A tyrosine, offering both an aromatic ring and a hydrogen-bonding hydroxyl, sits amid a mostly helical site on the target, a Saliceae protein annotated as "Pentacotripeptide-repeat region of PRORP domain-containing protein".

Target sequence, possibly a single domain: MAVQVFKKMEQNGGKPNVVTYNTIIDNLCKDRLVNDAMEFLSEMLDRGIQPNVVTYNSIVHGFCNLGQLNEATRLFKEMVGKDDMPDTVTFSILVDGLCKEGMVSEAQCVFDIMPEKGVEPDVITYNALTNGLREN

Starting minibinder, 68 residues: PRPYLRIVKHYLDNPSKNPEERELMKEEFREDYEHLKRIVAERGGDPEDPIVREARALMERIEEAINA

Structure prediction before any mutation:
Amino acid sequence: MAVQVFKKMEQNGGKPNVVTYNTIIDNLCKDRLVNDAMEFLSEMLDRGIQPNVVTYNSIVHGFCNLGQLNEATRLFKEMVGKDDMPDTVTFSILVDGLCKEGMVSEAQCVFDIMPEKGVEPDVITYNALTNGLREN
Amino acid sequence: PRPYLRIVKHYLDNPSKNPEERELMKEEFREDYEHLKRIVAERGGDPEDPIVREARALMERIEEAINA
Repeated sequence: MAVQVFKKMEQNGGKPNVVTYNTIIDNLCKDRLVNDAMEFLSEMLDRGIQPNVVTYNSIVHGFCNLGQLNEATRLFKEMVGKDDMPDTVTFSILVDGLCKEGMVSEAQCVFDIMPEKGVEPDVITYNALTNGLREN
Repeated sequence: PRPYLRIVKHYLDNPSKNPEERELMKEEFREDYEHLKRIVAERGGDPEDPIVREARALMERIEEAINA
């Protein structure tokens, strides 16, 4: 549905923006079609539309939901090289994903990056880490 | 249990500047208090055990944070 609405907007002469792309990318990730979401990310870059932290957070979350943590971590590392990224939401998504897959040591490494990036840990990150570390 | 103790200590050392976040943390700290009691009990409450000493110190700090 979202992809069809996007294509219809283009056929009618509409100009997609970052919000348009973020909506499609988020819907694709929630439908577990993360590779399709990556194709839309490539398309927005090709058009000179700059992805923002919301764009990347949707895809990182999508990879985490698929259990593809190597891909999520790779994208996270790309975000570290960008201004104003990653943010609190990014860290929470990745820490939770790593903890759910039993990769608690890796989750701690991500947590330790937060102060270096000037991001304060929040309750969501705390809950994910402490639940993982309690070995429940 | 040292990584868990480290995370609890970090949040006690660095409370959020946002009052709403601090209130949400109190609910999390209540769970930590009960878990710290289990850690102490599992180690026989041994006062010479560094883990027991730190767990007890964190429990006192949690009580202060919850009641603040």

All structures and effects on binding described here are computer predictions, not measurements.

Residues numbered above 100 here belong to the target, and the rest to the binder. Initially, the tyrosine, Tyr126, meets Ile7 and Tyr11 of binder helix 1, and Met25, Glu28, Phe29 and Asp32 of helix 2. The site also includes nonpolar Phe111, Val123 and Leu133, and charged Asp112 and Arg134. Each design is made from the best design so far and compared with it.

## Design 1

Problem: What do Tyr4Phe and Ile7Val, both in helix 1, do?

Solution: Predicted binding is greatly reduced. Tyr4 normally rests against Thr130, Leu133 and Arg134, and Ile7 against Phe111, Tyr126 and Leu133. The mutations remove only a hydroxyl and a methyl group, yet the binder cannot be placed reliably. Either loss could be responsible.

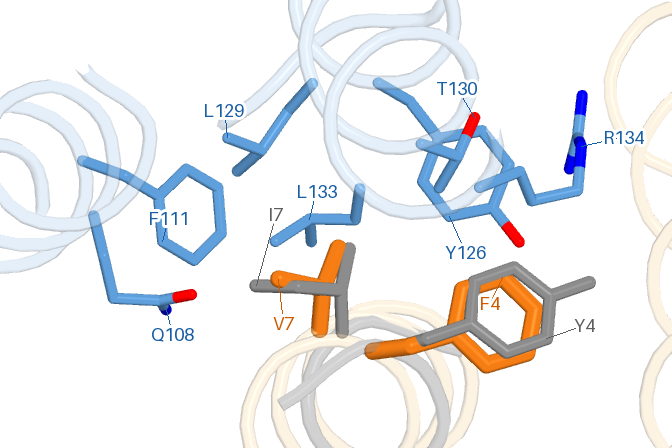
Ile7Val and Tyr4Phe near Phe111, Leu133 and Arg134, with old side chains gray, new ones orange and target residues blue. Here and below, any dashes link polar atoms that lie close in one sampled model; the text follows the consensus of the predictions, so the two can differ.

## Design 2

Problem: How does Ile7Phe fare alongside Asp32Glu in helix 2?

Solution: Predicted binding is sharply reduced, with no dependable arrangement of the complex. A rigid ring may not fit Ile7's nonpolar patch. Longer glutamate might also sit awkwardly where Asp32 hydrogen-bonds to Tyr126 and forms a salt bridge with Arg134.

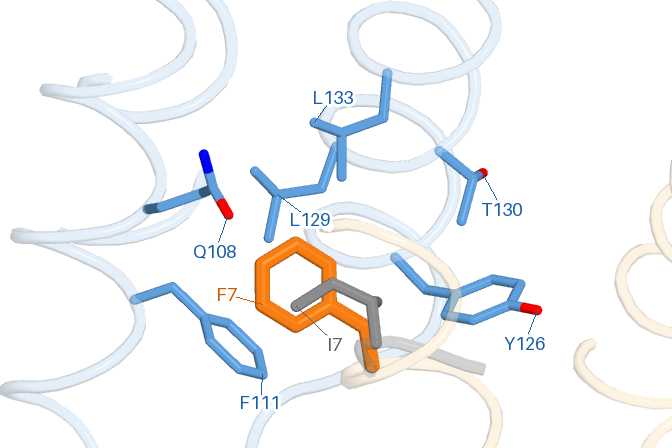
Ile7Phe overlaid on the earlier pose, near Phe111, Tyr126 and Leu133.

## Design 3

Problem: What follows from Ile7Leu, Val8Phe, Met25Val and Phe29Ser?

Solution: Together they leave predicted binding much reduced. Ile7, Met25 and Phe29 all lie against Tyr126, while Val8 grazes it. Reshaping them together probably disrupts the nonpolar surface around that ring, though the new contacts are too uncertain to read.

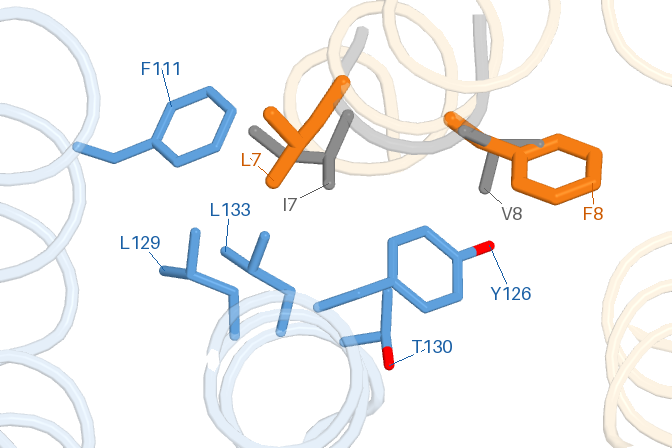
Ile7Leu and Val8Phe overlaid on the earlier pose, near Phe111 and Tyr126.

## Design 4

Problem: What about Val8Ile with Glu21Leu, Leu24Glu and Met25Ile?

Solution: Predicted binding is greatly reduced, and the binder's placement is unclear. Glu21, Leu24 and Met25 of helix 2 originally gather around Val123. Leucine cannot reproduce Glu21's hydrogen bond to the Val123 backbone, and Glu24 would bring charge beside a nonpolar side chain. Both are plausible costs.

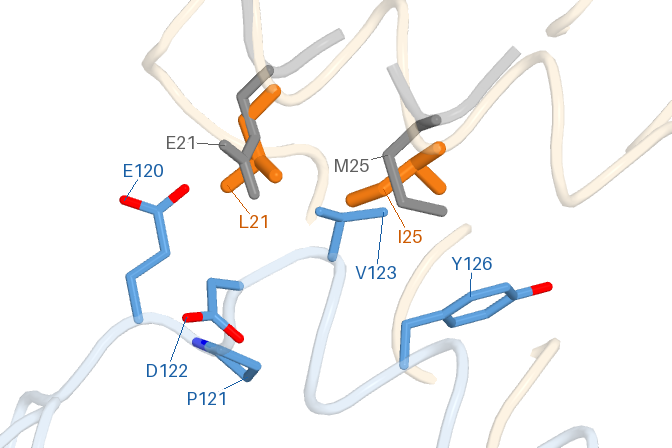
Glu21Leu and Met25Ile near Asp122, Val123 and Tyr126.

## Design 5

Problem: What happens with Tyr11Met in helix 1 and His35Phe in helix 2?

Solution: Predicted binding is improved, and both mutations carry forward. Met11 keeps Pro121 and Tyr126 as partners but gives up tyrosine's hydrogen bonds and its contact with Phe111, while Phe29 eases off Tyr126. Phe35 lies against Arg134, as histidine does. These contacts do not explain the gain, though a phenyl ring may suit arginine's flat, charged tip better, or flexible methionine may fit more easily.

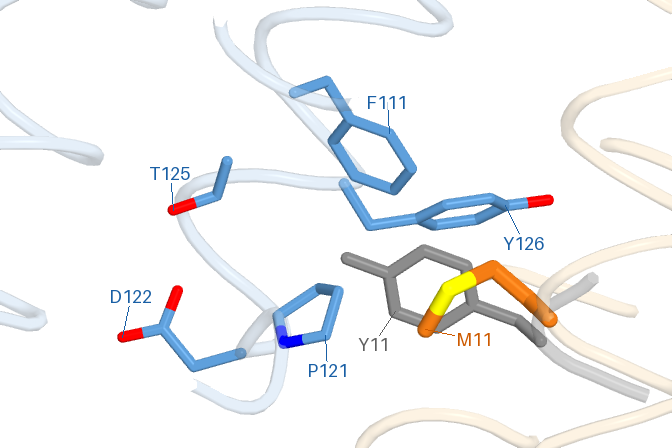
Tyr11Met near Phe111, Pro121 and Tyr126.

## Design 6

Problem: How do Ser16Lys, in a loop, and Phe35Asp affect the binder?

Solution: Predicted binding is strongly reduced, and no trustworthy complex emerges. Aspartate could in principle pair with Arg134, but it lacks the broad face that Phe35 lays against it. Ser16 only brushes Glu120, so the lost ring seems the likelier cause.

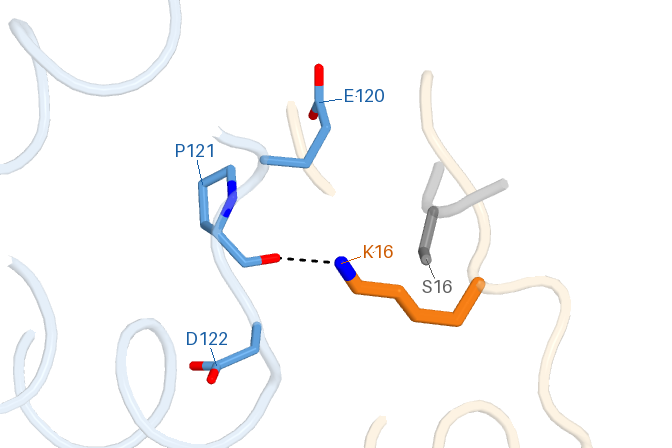
Ser16Lys near Glu120, Pro121 and Asp122.

## Design 7

Problem: What comes of Met11Ala with Phe29Pro?

Solution: The result is much reduced predicted binding, without a reliable pose. Alanine is probably too short to reach Met11's partners, Pro121 and Tyr126. Phe29 hardly meets the target by now, but proline lacks a backbone amide hydrogen and could distort helix 2.

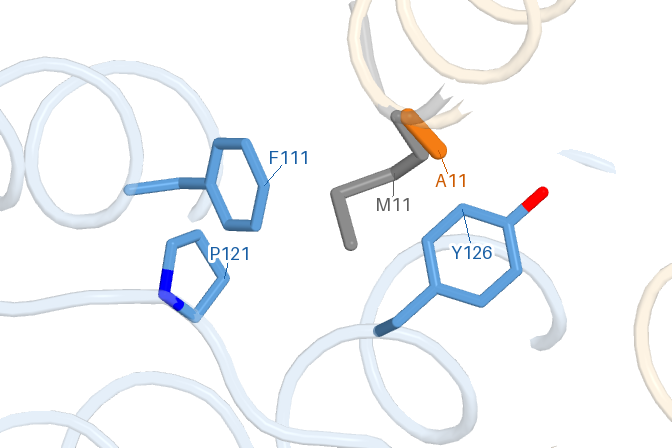
Met11Ala overlaid on the earlier pose, near Phe111, Pro121 and Tyr126.

## Design 8

Problem: What is the effect of Val8Leu and Glu21Asp?

Solution: Predicted binding is greatly reduced. Position 8 skims Tyr126 with either side chain. Asp21 keeps glutamate's charge but is one carbon shorter, loses the hydrogen bond to the Val123 backbone and scarcely reaches that residue. This suggests that reach matters here, although Leu8 may contribute.

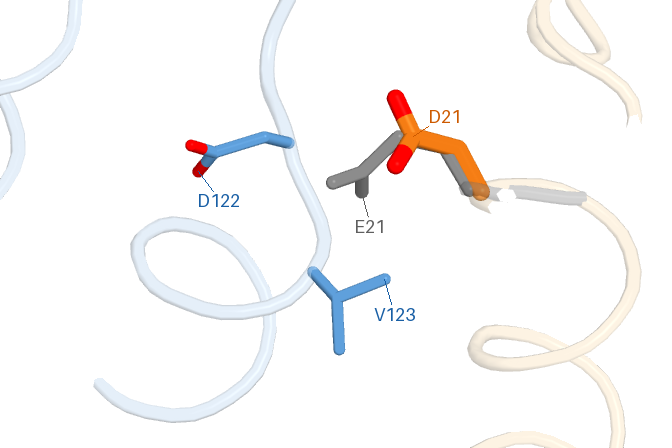
Glu21Asp near Asp122 and Val123.

## Design 9

Problem: How does the binder respond to Arg6Leu, Glu21Val, Glu28Asn and Asp32Gln?

Solution: Its predicted binding is sharply reduced. Leu6 loses arginine's salt bridge with Asp112 and hydrogen bond to Gln108, and Val21 loses the bond to Val123. Asn28 still bonds to Asn127 but leaves Val123 and Tyr126. Gln32 trades Tyr126 for Thr130 and holds Arg134 by a hydrogen bond instead of a salt bridge. Ile7, Met11 and Leu24 also shed contacts, suggesting widespread loosening.

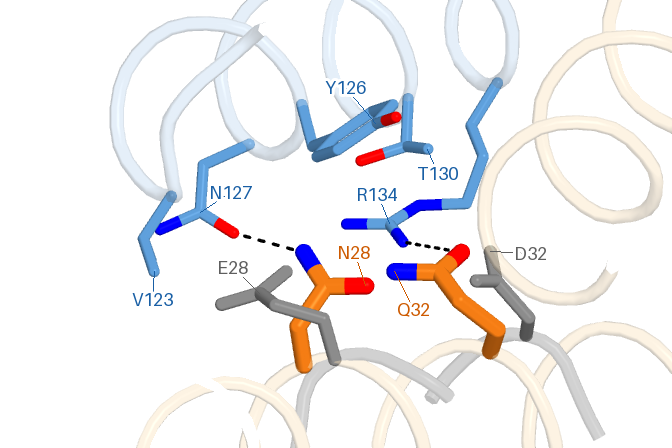
Glu28Asn and Asp32Gln near Tyr126, Asn127, Thr130 and Arg134.

## Design 10

Problem: What do His10Trp in helix 1 and Asp32Ser in helix 2 bring?

Solution: They give improved predicted binding and join the best design so far. His10 rests only on Phe111, whereas tryptophan's larger ring system spans Phe111, Pro115 and Tyr126. Ser32 gives up aspartate's links to Tyr126 and Arg134, and Met11 leaves Pro121, while Tyr4 gains a hydrogen bond to Arg134. The broader aromatic contact may outweigh both the losses and Glu21's new closeness to like-charged Asp122, but neither mutation is tested alone.

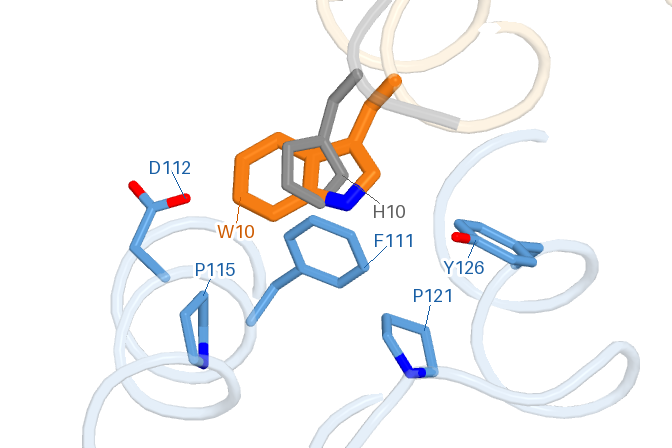
His10Trp near Phe111, Pro115 and Tyr126.

## Design 11

Problem: What results from Lys9Arg, Leu24Ile, Glu28Met and Glu60Ala?

Solution: Predicted binding is improved, so all four are kept. Met28 exchanges glutamate's polar links to Thr130 and Arg134 for contact with Tyr126, staying beside Asn127. Ile24 meets Val123 as leucine does. Arg6 loses its bond to Gln108, and Glu21 no longer crowds Asp122. Nonpolar cover for Tyr126 and less charge repulsion may explain the gain. Position 9 in helix 1 and position 60 in helix 3 make no lasting target contact before or after.

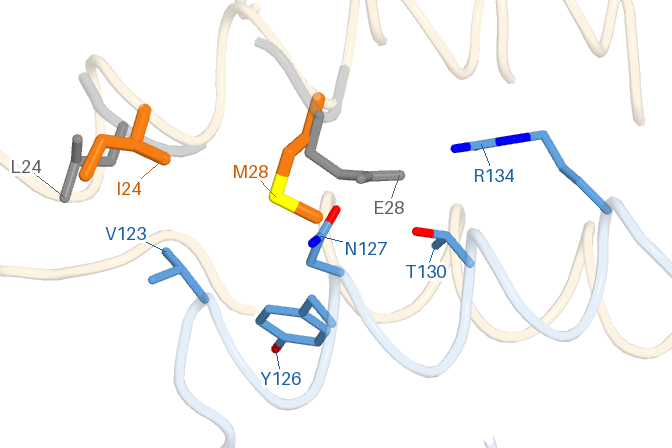
Glu28Met and Leu24Ile near Val123, Tyr126 and Asn127.

## Design 12

Problem: How do Pro3Leu, Tyr4Leu, Trp10Ala and Phe35Ile fare together?

Solution: Predicted binding is heavily reduced, and the binder finds no convincing position. Pro3 normally touches Leu133, Tyr4 and Phe35 meet Arg134, and Trp10 covers the Phe111 patch. Removing three aromatic rings probably weakens packing at both ends of the site.

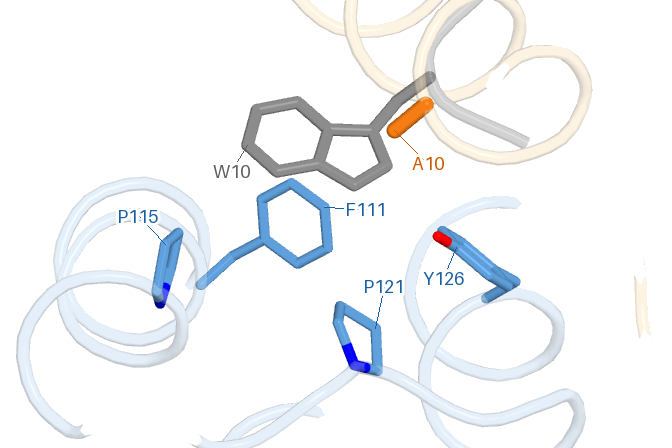
Trp10Ala near Phe111, Pro115 and Tyr126.

## Design 13

Problem: What changes with Arg6Tyr in helix 1 and Glu31Gln in helix 2?

Solution: Predicted binding is greatly reduced, leaving the pose uncertain. Arg6 pairs with Asp112, and Glu31 with Arg134, in the best design so far. Neutral replacements cannot form these salt bridges, suggesting that at least one matters.

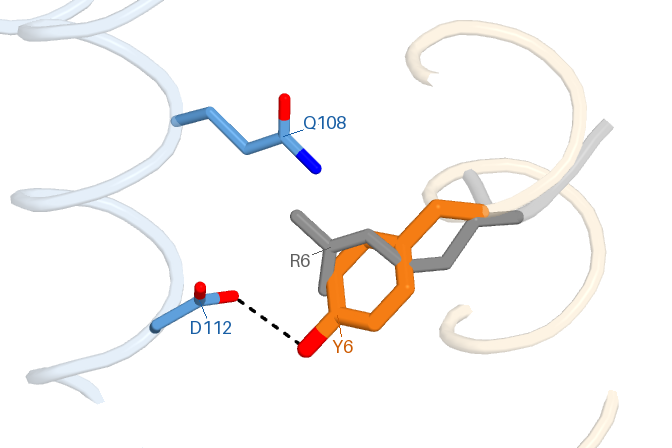
Arg6Tyr near Gln108 and Asp112.

## Design 14

Problem: Where do Pro3Gly and Met11Arg, both in helix 1, lead?

Solution: They lead to much reduced predicted binding and no clear docking position. Glycine removes the ring touching Leu133 and may loosen the start of the helix. Arginine adds bulk and charge where Met11 lies against Tyr126, which may be hard to accommodate.

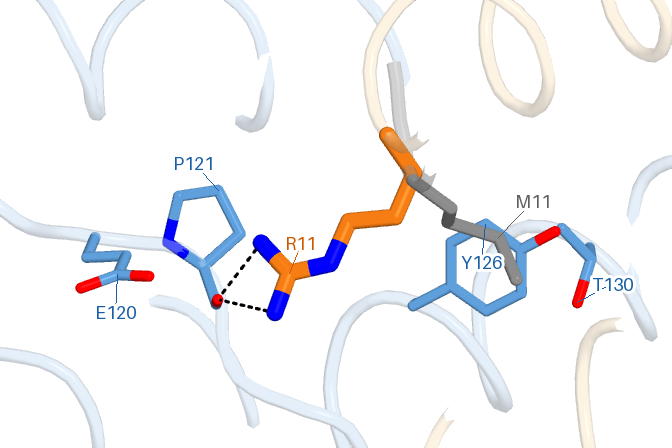
Met11Arg near Glu120, Pro121 and Tyr126.

## Design 15

Problem: What does pairing Tyr4Leu with Trp10Asn do?

Solution: Predicted binding is strongly reduced. Leu4 still touches Thr130, Leu133 and Arg134 but lacks tyrosine's hydrogen bond to Arg134. Asn10 touches and hydrogen-bonds to Tyr126 while losing Phe111 and Pro115, and Ile7 shifts from Leu133 to Tyr126 and Thr130. The new contacts apparently cannot replace what the aromatic residues supply.

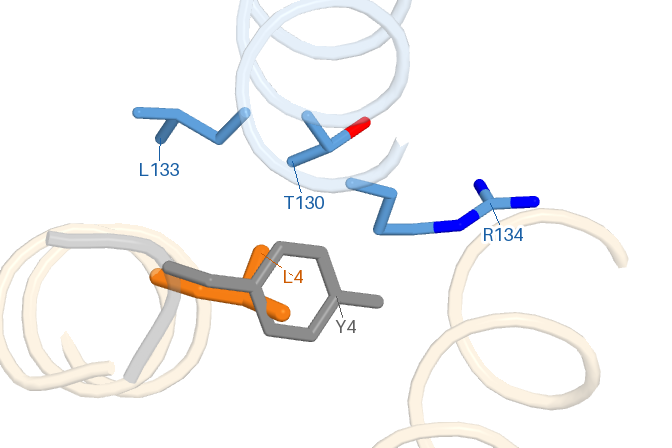
Tyr4Leu near Thr130, Leu133 and Arg134.

## Design 16

Problem: What happens with Tyr4Arg and Glu31Asp?

Solution: Predicted binding is sharply reduced, and the complex cannot be modelled with confidence. Both original residues engage Arg134. Arg4 would replace a hydrogen-bonding ring with a like charge, and shorter Asp31 may not reach far enough for the salt bridge.

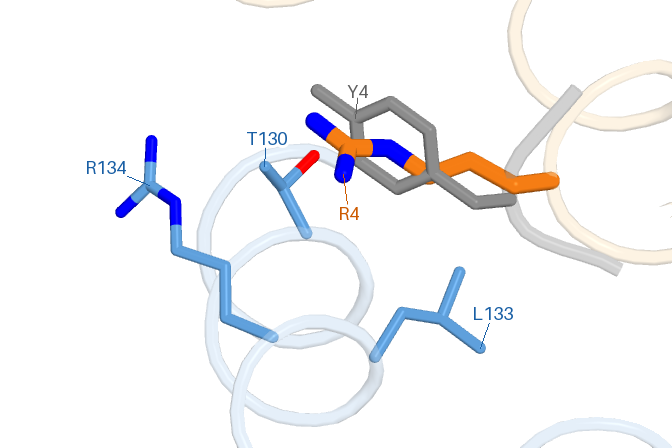
Tyr4Arg near Thr130, Leu133 and Arg134.

## What the target wants

Design 11 is the best overall, with a confidently modelled interface and greatly improved predicted binding over the start. It carries Lys9Arg, His10Trp, Tyr11Met, Leu24Ile, Glu28Met, Asp32Ser, His35Phe and Glu60Ala.

Final sequence: PRPYLRIVRWMLDNPSKNPEEREIMKEMFRESYEFLKRIVAERGGDPEDPIVREARALMARIEEAINA

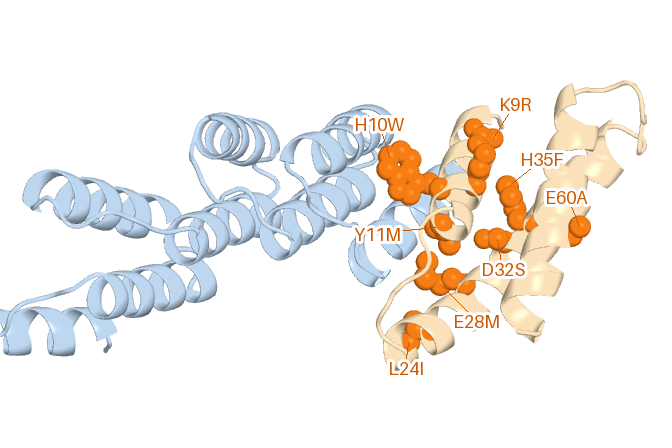
The final complex, with the target pale blue, the binder pale orange and side chains that differ from the start as orange spheres.

Because mutations always come in groups, preferences at single positions are inferences. The predictions favor broad nonpolar cover from two helices. Trp10 spans the target's Phe111, Pro115 and Tyr126, and methionines at 11, 25 and 28 surround Tyr126. Ile7 fits against Phe111, Leu129 and Leu133, Pro3 adds to the cover of Leu133, and Ile24 and the long side chain of Glu21 meet Val123.

For the target's charged residues, the predictions favor Arg6 opposite Asp112, and acidic Glu31 with aromatic Tyr4 and Phe35 around Arg134. Not every polar link is needed, since those of Tyr11, Glu28 and Asp32 disappear in improved designs.

The predictions disfavor combinations that reshape Ile7, shorten Glu21, strip the rings from positions 4, 10 or 35, neutralize Arg6 and Glu31, put charge at 4, 11 or 24, or place proline within helix 2.